# Designing a minibinder against a DUF2958 domain-containing protein

The target is a DUF2958 domain-containing protein from an uncultured Caudovirales phage.

Target sequence: METQKAKRKHQLLTQEIKAKLQPLYNSEKHPEMEAIAQVKFFSPYSQWTWYAIEFDGVDTFWGLVDGFEMEYGYFSYSELEAVSVFGGVPAVERDCYWSPRPVKEIEAEILSRAVRV

Starting binder sequence: SAERAREQLRKTDAMLAEFLRNRARVEARLGKFSDEERRGILEILDLNEAFLQGLRRAYEEVIREAAQ

Backbone model:
């Protein structure tokens, strides 16, 4: 049986990335700490981008979601891994040329693009 | 927390409702496209809907876990 993972060039989540992600709810417990997005997921077939900050070790991320609107939210590893288009092409990829950044910098960049016109 | 997840669920439900209204308007105007073009447009609409529904399910799961 073949999974969506087998069709991707790169895994969405590696052990290295898992080790860097903070536990779920860490930002609520430690509001003084600067939140760092550790991984970027994107869909090459849409505008959707996900920046993960926290992970529960199993399935649930917390981070910045830039879809129809930019917002902080929870999102699911298994949901992102399962989504496909065009008869089975994985819809979500990990940006392997992207490096961890403070989420406030990402937020500012997204907002600046939204108002430039 | 469950409170934050409920807030985000309400926002996502509002976005999904708006998306579905816009989807209906797009679907009403598909008659001028070829079958192949219509299929491609519907695939992209389905993809965006799937991402919104995925967020909903993630919020629902956080809320469900907090209630146990």
């Amino acid at each position: 049986m073949e999974t969506q993972k087998a069709k991707r060039k790169h895994q969405l989540l590696t052990q290295e990335i898992k080790a860097k992600l903070q536990p779920l709810y860490n930002s609520e417990k430690h509001p003084e700490m600067e939140a760092i997005a550790q991984v970027k997921f994107f869909s090459p077939y849409s505008q959707w981008t996900w920046y993960a900050i926290e992970f529960d070790g199993v399935d649930t991320f917390w981070g910045l979601v830039d879809g129809f609107e930019m917002e902080y939210g929870y999102f699911s590893y298994s949901e992102l891994e399962a989504v496909s288009v065009f008869g089975g092409v994985p819809a979500v990829e990990r940006d392997c040329y992207w490096s961890p950044r403070p989420v406030k910098e990402i937020e500012a960049e997204i907002l600046s693009r939204a108002v430039r016109v | 927390s469950a409170e934050r997840a409920r807030e985000q669920l309400r926002k996502t439900d509002a976005m999904l409702a708006e998306f579905l209204r816009n989807r209906a308007r797009v679907e009403a105007r598909l008659g001028k496209f070829s079958d192949e073009e219509r299929r491609g447009i519907l695939e992209i609409l389905d993809l965006n809907e799937a991402f919104l529904q995925g967020l909903r399910r993630a919020y629902e799961e956080v809320i469900r876990e907090a209630a146990q």

All structures and binding effects described here, however plausible, are computed predictions rather than measurements.

## S1A and E43K

The first design combines S1A, at the binder's N-terminus, with E43K in helix 2, and it ranks lower than the start. The backbone of S1 hydrogen-bonds to target E28 and Y74; alanine keeps the E28 bond and rests against target Y25. E43 lies against target F86 and hydrogen-bonds to its backbone, whereas lysine finds no lasting partner. Either loss could matter, and the starting design remains the running best.

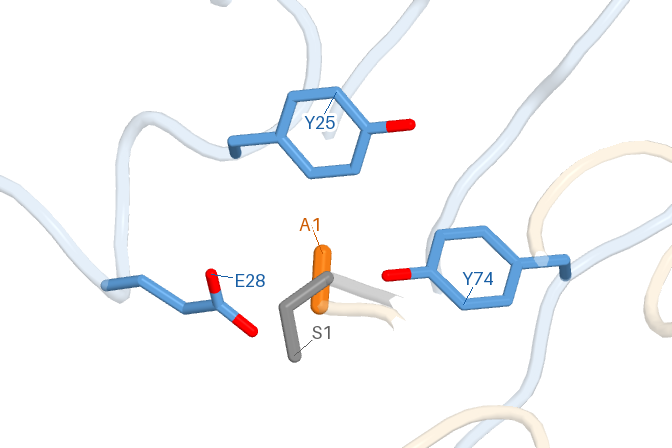
S1A beside target Y25, E28 and Y74, with the old side chain in gray, the new one in orange and target residues in blue. Throughout, dashed lines are the polar contacts of just the one model drawn; the text follows the consensus of the predictions, so the two can differ.

## S1T and F51W

Pairing S1T with F51W in helix 2 comes out far behind in the prediction. Binder F51 nestles among target S43, W48, W50, V83 and V92, a largely hydrophobic pocket. The variant cannot be placed reliably on the target, so its contacts are unknown. Tryptophan may be too large for the pocket, although a contribution from S1T cannot be excluded.

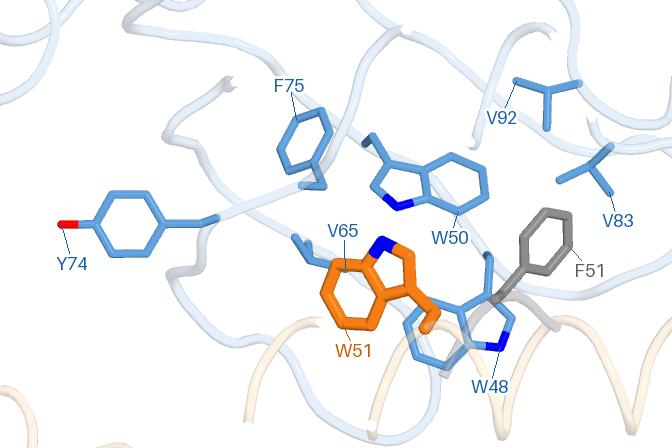
F51W among target residues including W48, W50, V83 and V92.

## V62F

V62F, late in helix 2, is predicted to diminish binding. Valine touches target Y74, and phenylalanine reaches target Y25 as well. Elsewhere, binder R4 gains a hydrogen bond to target Y74, but binder S1 loses its backbone bond to target E28. The larger ring may disturb the seating of the nearby N-terminus. Valine stays.

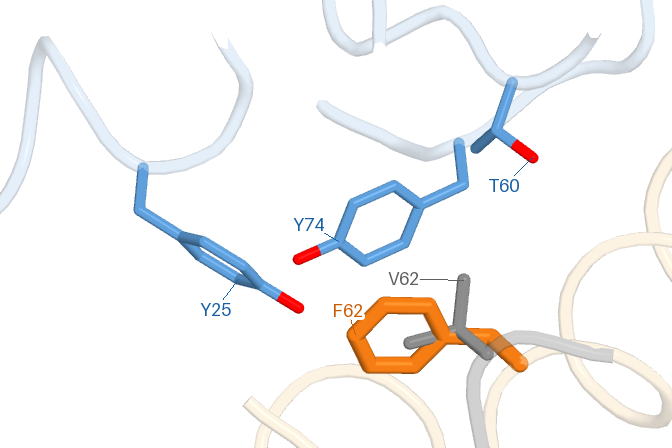
V62F with target Y25, T60 and Y74.

## Q8R

With Q8R in helix 1, the design ranks far lower. Glutamine only grazes target E71 and Y72, and an arginine might seem a natural partner for that glutamate. However, the variant has no dependable bound arrangement, so contacts cannot explain the drop. A longer, charged side chain may simply not fit here.

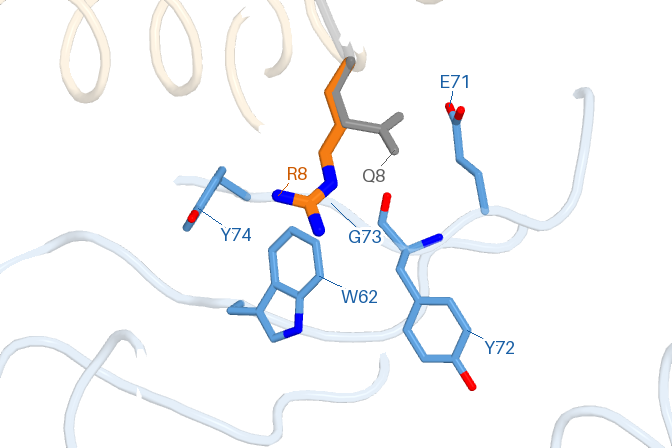
Q8R laid onto the earlier design's pose, near target W62, E71, Y72 and Y74.

## M15Q and N48Q

M15Q in helix 1 and N48Q in helix 2 together come out ahead in the prediction. Q15 preserves methionine's contact with target E69 and adds a hydrogen bond to target E71. Q48 still touches target F68 but lacks asparagine's hydrogen bond to target W48. An amide at position 15 plausibly suits the acidic surface, though neither change is tested alone. Both enter the running best.

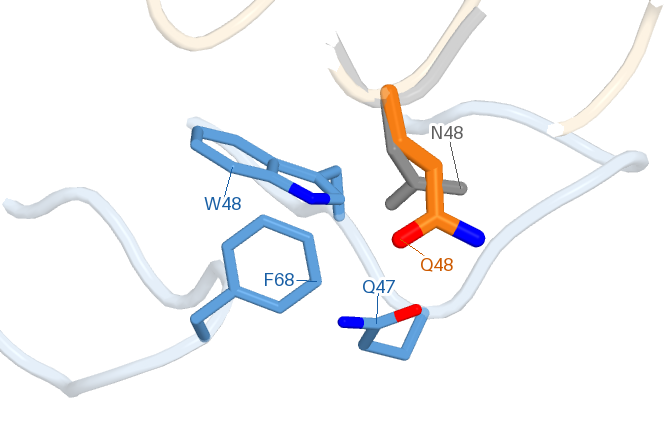
N48Q with target Q47, W48 and F68.

## R4Q

The helix 1 change R4Q ranks lower than the new running best. Arginine lies against target E28 and W62 and forms a salt bridge with E28. The shorter, neutral glutamine merely brushes them, and binder Q15 also loses its hold on target E69 and E71. Arginine's reach and charge seem to help anchor this helix, and R4 is retained.

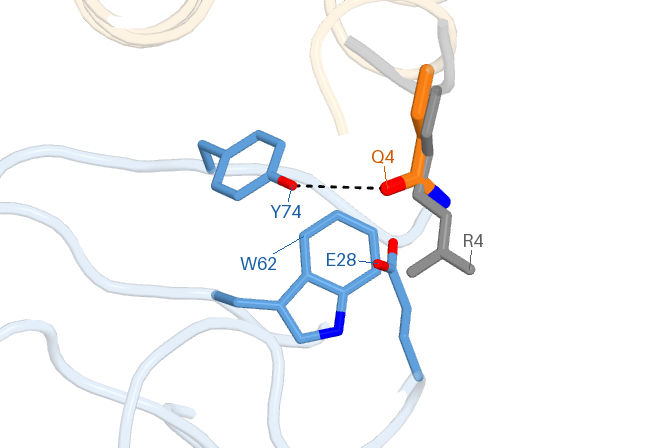
R4Q with target E28, W62 and Y74.

## V62Y

V62Y is predicted to diminish binding sharply. Like phenylalanine, tyrosine touches target Y25 as well as Y74. Meanwhile, binder R4 loses its packing and salt bridge with target E28, and binder A5 leaves target Y74. Both aromatic replacements thus cost contacts near the binder's N-terminus, which suggests that this corner has little room to spare.

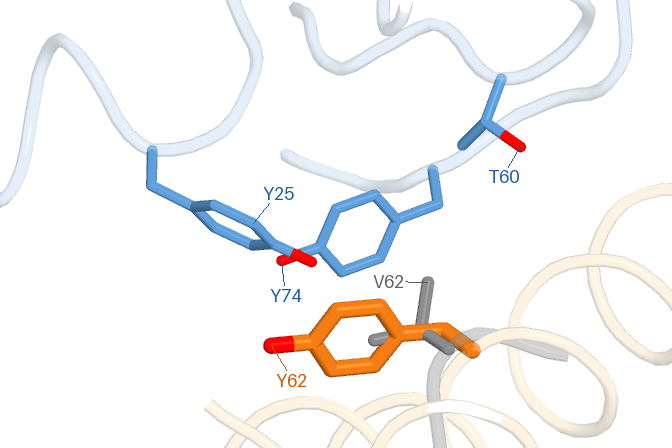
V62Y with target Y25, T60 and Y74.

## L52M

L52M, in the middle of helix 2, is predicted to boost binding and is carried forward. Methionine meets the same target residues as leucine, W48 and F68. The differences appear nearby: binder Q15 and E18 now lean on target F68, while binder Q48 leaves that ring and Q15 stops packing against target E69. The flexible, unbranched methionine may let the helices settle differently around F68.

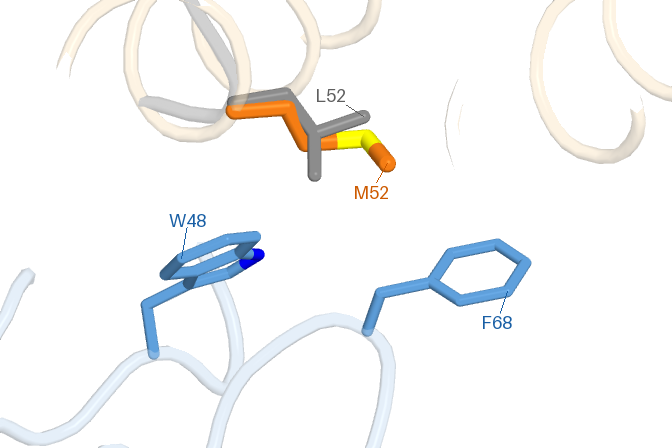
L52M with target W48 and F68.

## E18Q

E18Q in helix 1 leaves the ranking essentially unchanged. Both side chains rest on target F68, and binder L47 picks up a contact with target V85. Glutamate and glutamine have similar shapes, so this contact probably depends little on charge. The running best keeps E18.

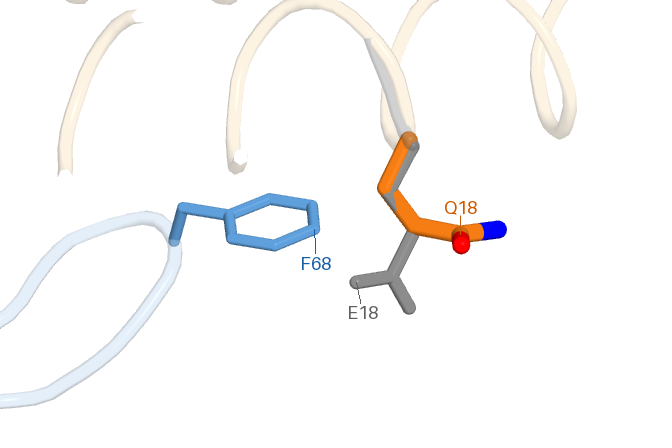
E18Q beside target F68.

## Q15L

The design carrying Q15L comes out behind in the prediction. Glutamine lies against target F68, whereas leucine lies against target E69. Binder E18 also loses contact with F68 as binder Q48 regains it. Leucine offers no polar group to the target's neighboring glutamates, which may explain why glutamine is favored.

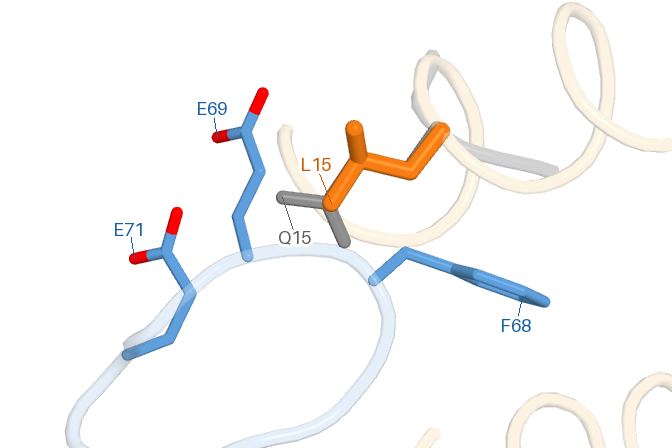
Q15L with target F68, E69 and E71.

## E43Y

E43Y ranks lower than the running best. Glutamate touches target V85 and F86 and hydrogen-bonds to the F86 backbone; tyrosine keeps only the packing against F86. Binder L47 also shifts from target A91 toward Y45 and V85. A carboxylate is a good acceptor for an exposed backbone NH, and the loss of that bond with both tyrosine and the earlier lysine suggests that it matters.

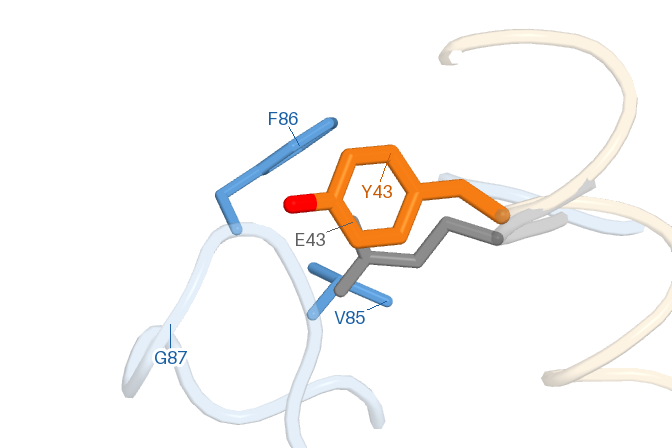
E43Y with target V85, F86 and G87.

## S1G

Trimming the N-terminal residue with S1G ranks higher, giving a new running best. Glycine retains the backbone hydrogen bonds to target E28 and Y74 while giving up serine's side-chain bond to E28. The contacts alone do not explain the gain. Glycine's small size and flexibility may let the terminus sit more comfortably.

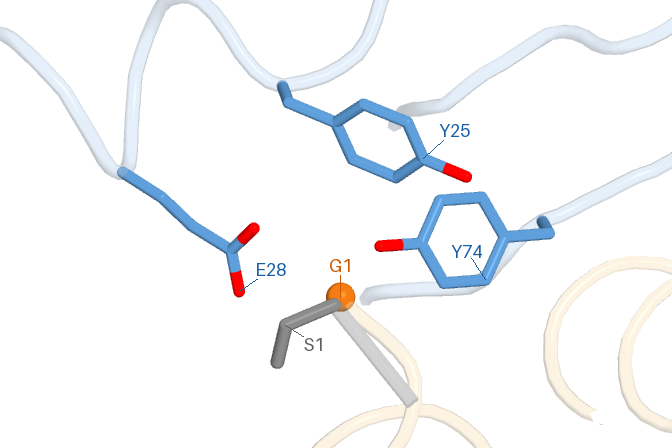
S1G with target Y25, E28 and Y74.

## G1S and Q15K

Restoring serine with G1S while introducing Q15K puts the design far behind in the prediction. Lysine keeps glutamine's packing against target F68 and E69, and replaces its hydrogen bond to target E71 with salt bridges to E69 and E71. Yet the N-terminus loses its backbone bonds to target E28 and Y74, and binder Q8 loses a hydrogen bond to the backbone of target Y72. Undoing S1G probably accounts for some of the drop, but lysine's share is uncertain. Neither change is kept.

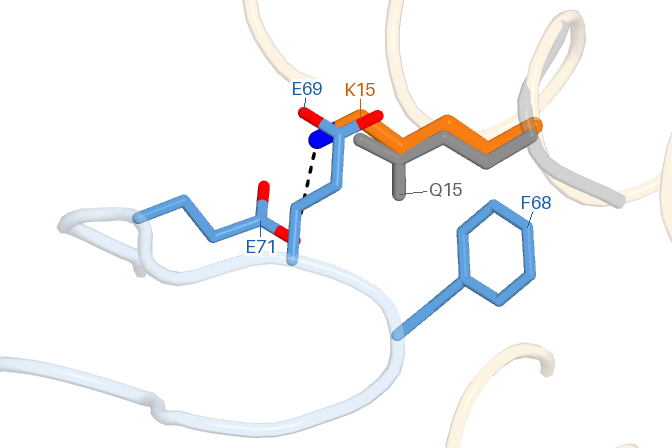
Q15K with target F68, E69 and E71.

## M52L and E65R

M52L together with E65R, near the end of helix 2, ranks about level with the running best. Leucine still touches target W48 and F68, but binder Q15 and E18 leave F68 and binder Q48 returns to it. E65 has no stable partner, whereas arginine forms a salt bridge with target D56 and a hydrogen bond to target T60. These additions may offset the loss of methionine, though E65R is not tested alone. The running best stands.

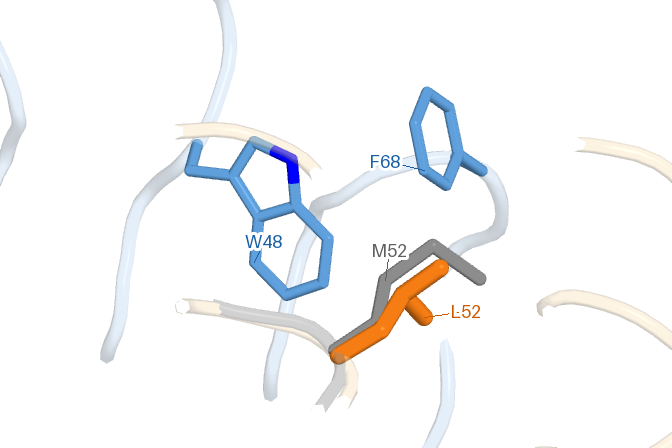
M52L, from the design with E65R, beside target W48 and F68.

## L55A

L55A in helix 2 is predicted to diminish binding. Leucine presses against target W48, while alanine only skims target Y74, and binder Q8 again loses its bond to the target Y72 backbone. Shortening the side chain probably leaves a gap over the aromatic surface. Leucine stays.

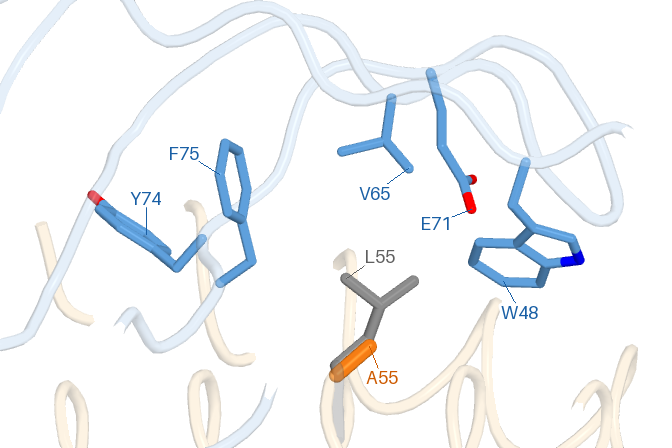
L55A with target residues including W48, V65 and Y74.

## A14E and M52L

Combining A14E in helix 1 with M52L makes little difference to the prediction, and neither is adopted. Position 14 has no persistent target contact as alanine or glutamate. L52 keeps target W48 and F68 as partners, while binder Q15 and E18 again give way to Q48 at F68, and binder Q8 loses its bond to target Y72. The contacts do not explain the tie, which cautions that methionine's advantage may depend on the rest of the sequence.

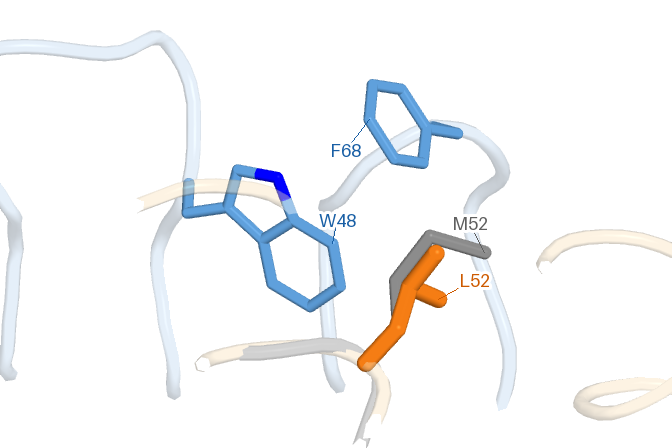
M52L, from the design with A14E, beside target W48 and F68.

## The final design: S1G, M15Q, N48Q and L52M

The best design overall carries S1G, M15Q, N48Q and L52M. It ranks far higher than the start, and its interface is predicted with confidence.

Final binder sequence: GAERAREQLRKTDAQLAEFLRNRARVEARLGKFSDEERRGILEILDLQEAFMQGLRRAYEEVIREAAQ

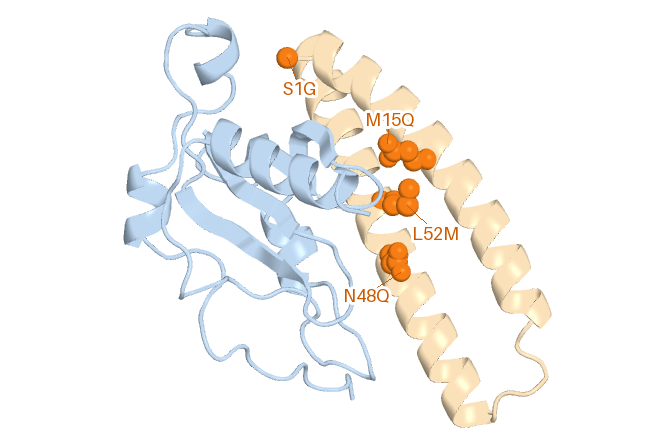
The final complex, with the target in pale blue, the binder in pale orange and side chains that differ from the start as orange spheres.

## What this target wants from a binder

The predictions favor a hydrophobic face on helix 2. Binder F51 fills the pocket beside target W48 and W50, L55 covers W48, and M52 spans target W48 and F68, although leucine does about as well there in some combinations. Binder A58, Y59 and a compact V62 gather around target Y74.

Around this core, the predictions favor well-placed polar groups. Binder G1 bonds through its backbone, R4 pairs with target E28, and E43 reaches the backbone of target F86. The neutral amides of binder Q8 and Q15 engage target E71, while position 18 accepts glutamate or glutamine.

The changes to avoid are aromatic rings at binder position 62, arginine at 8, glutamine at 4, leucine at 15, tyrosine at 43 and alanine at 55. Tryptophan at 51, lysine at 15 or 43, and alanine or threonine at 1 are also suspect, though they appear only in paired changes. In these predictions, an added ring contact or salt bridge is no advantage when the design also loses its hold near the binder's N-terminus.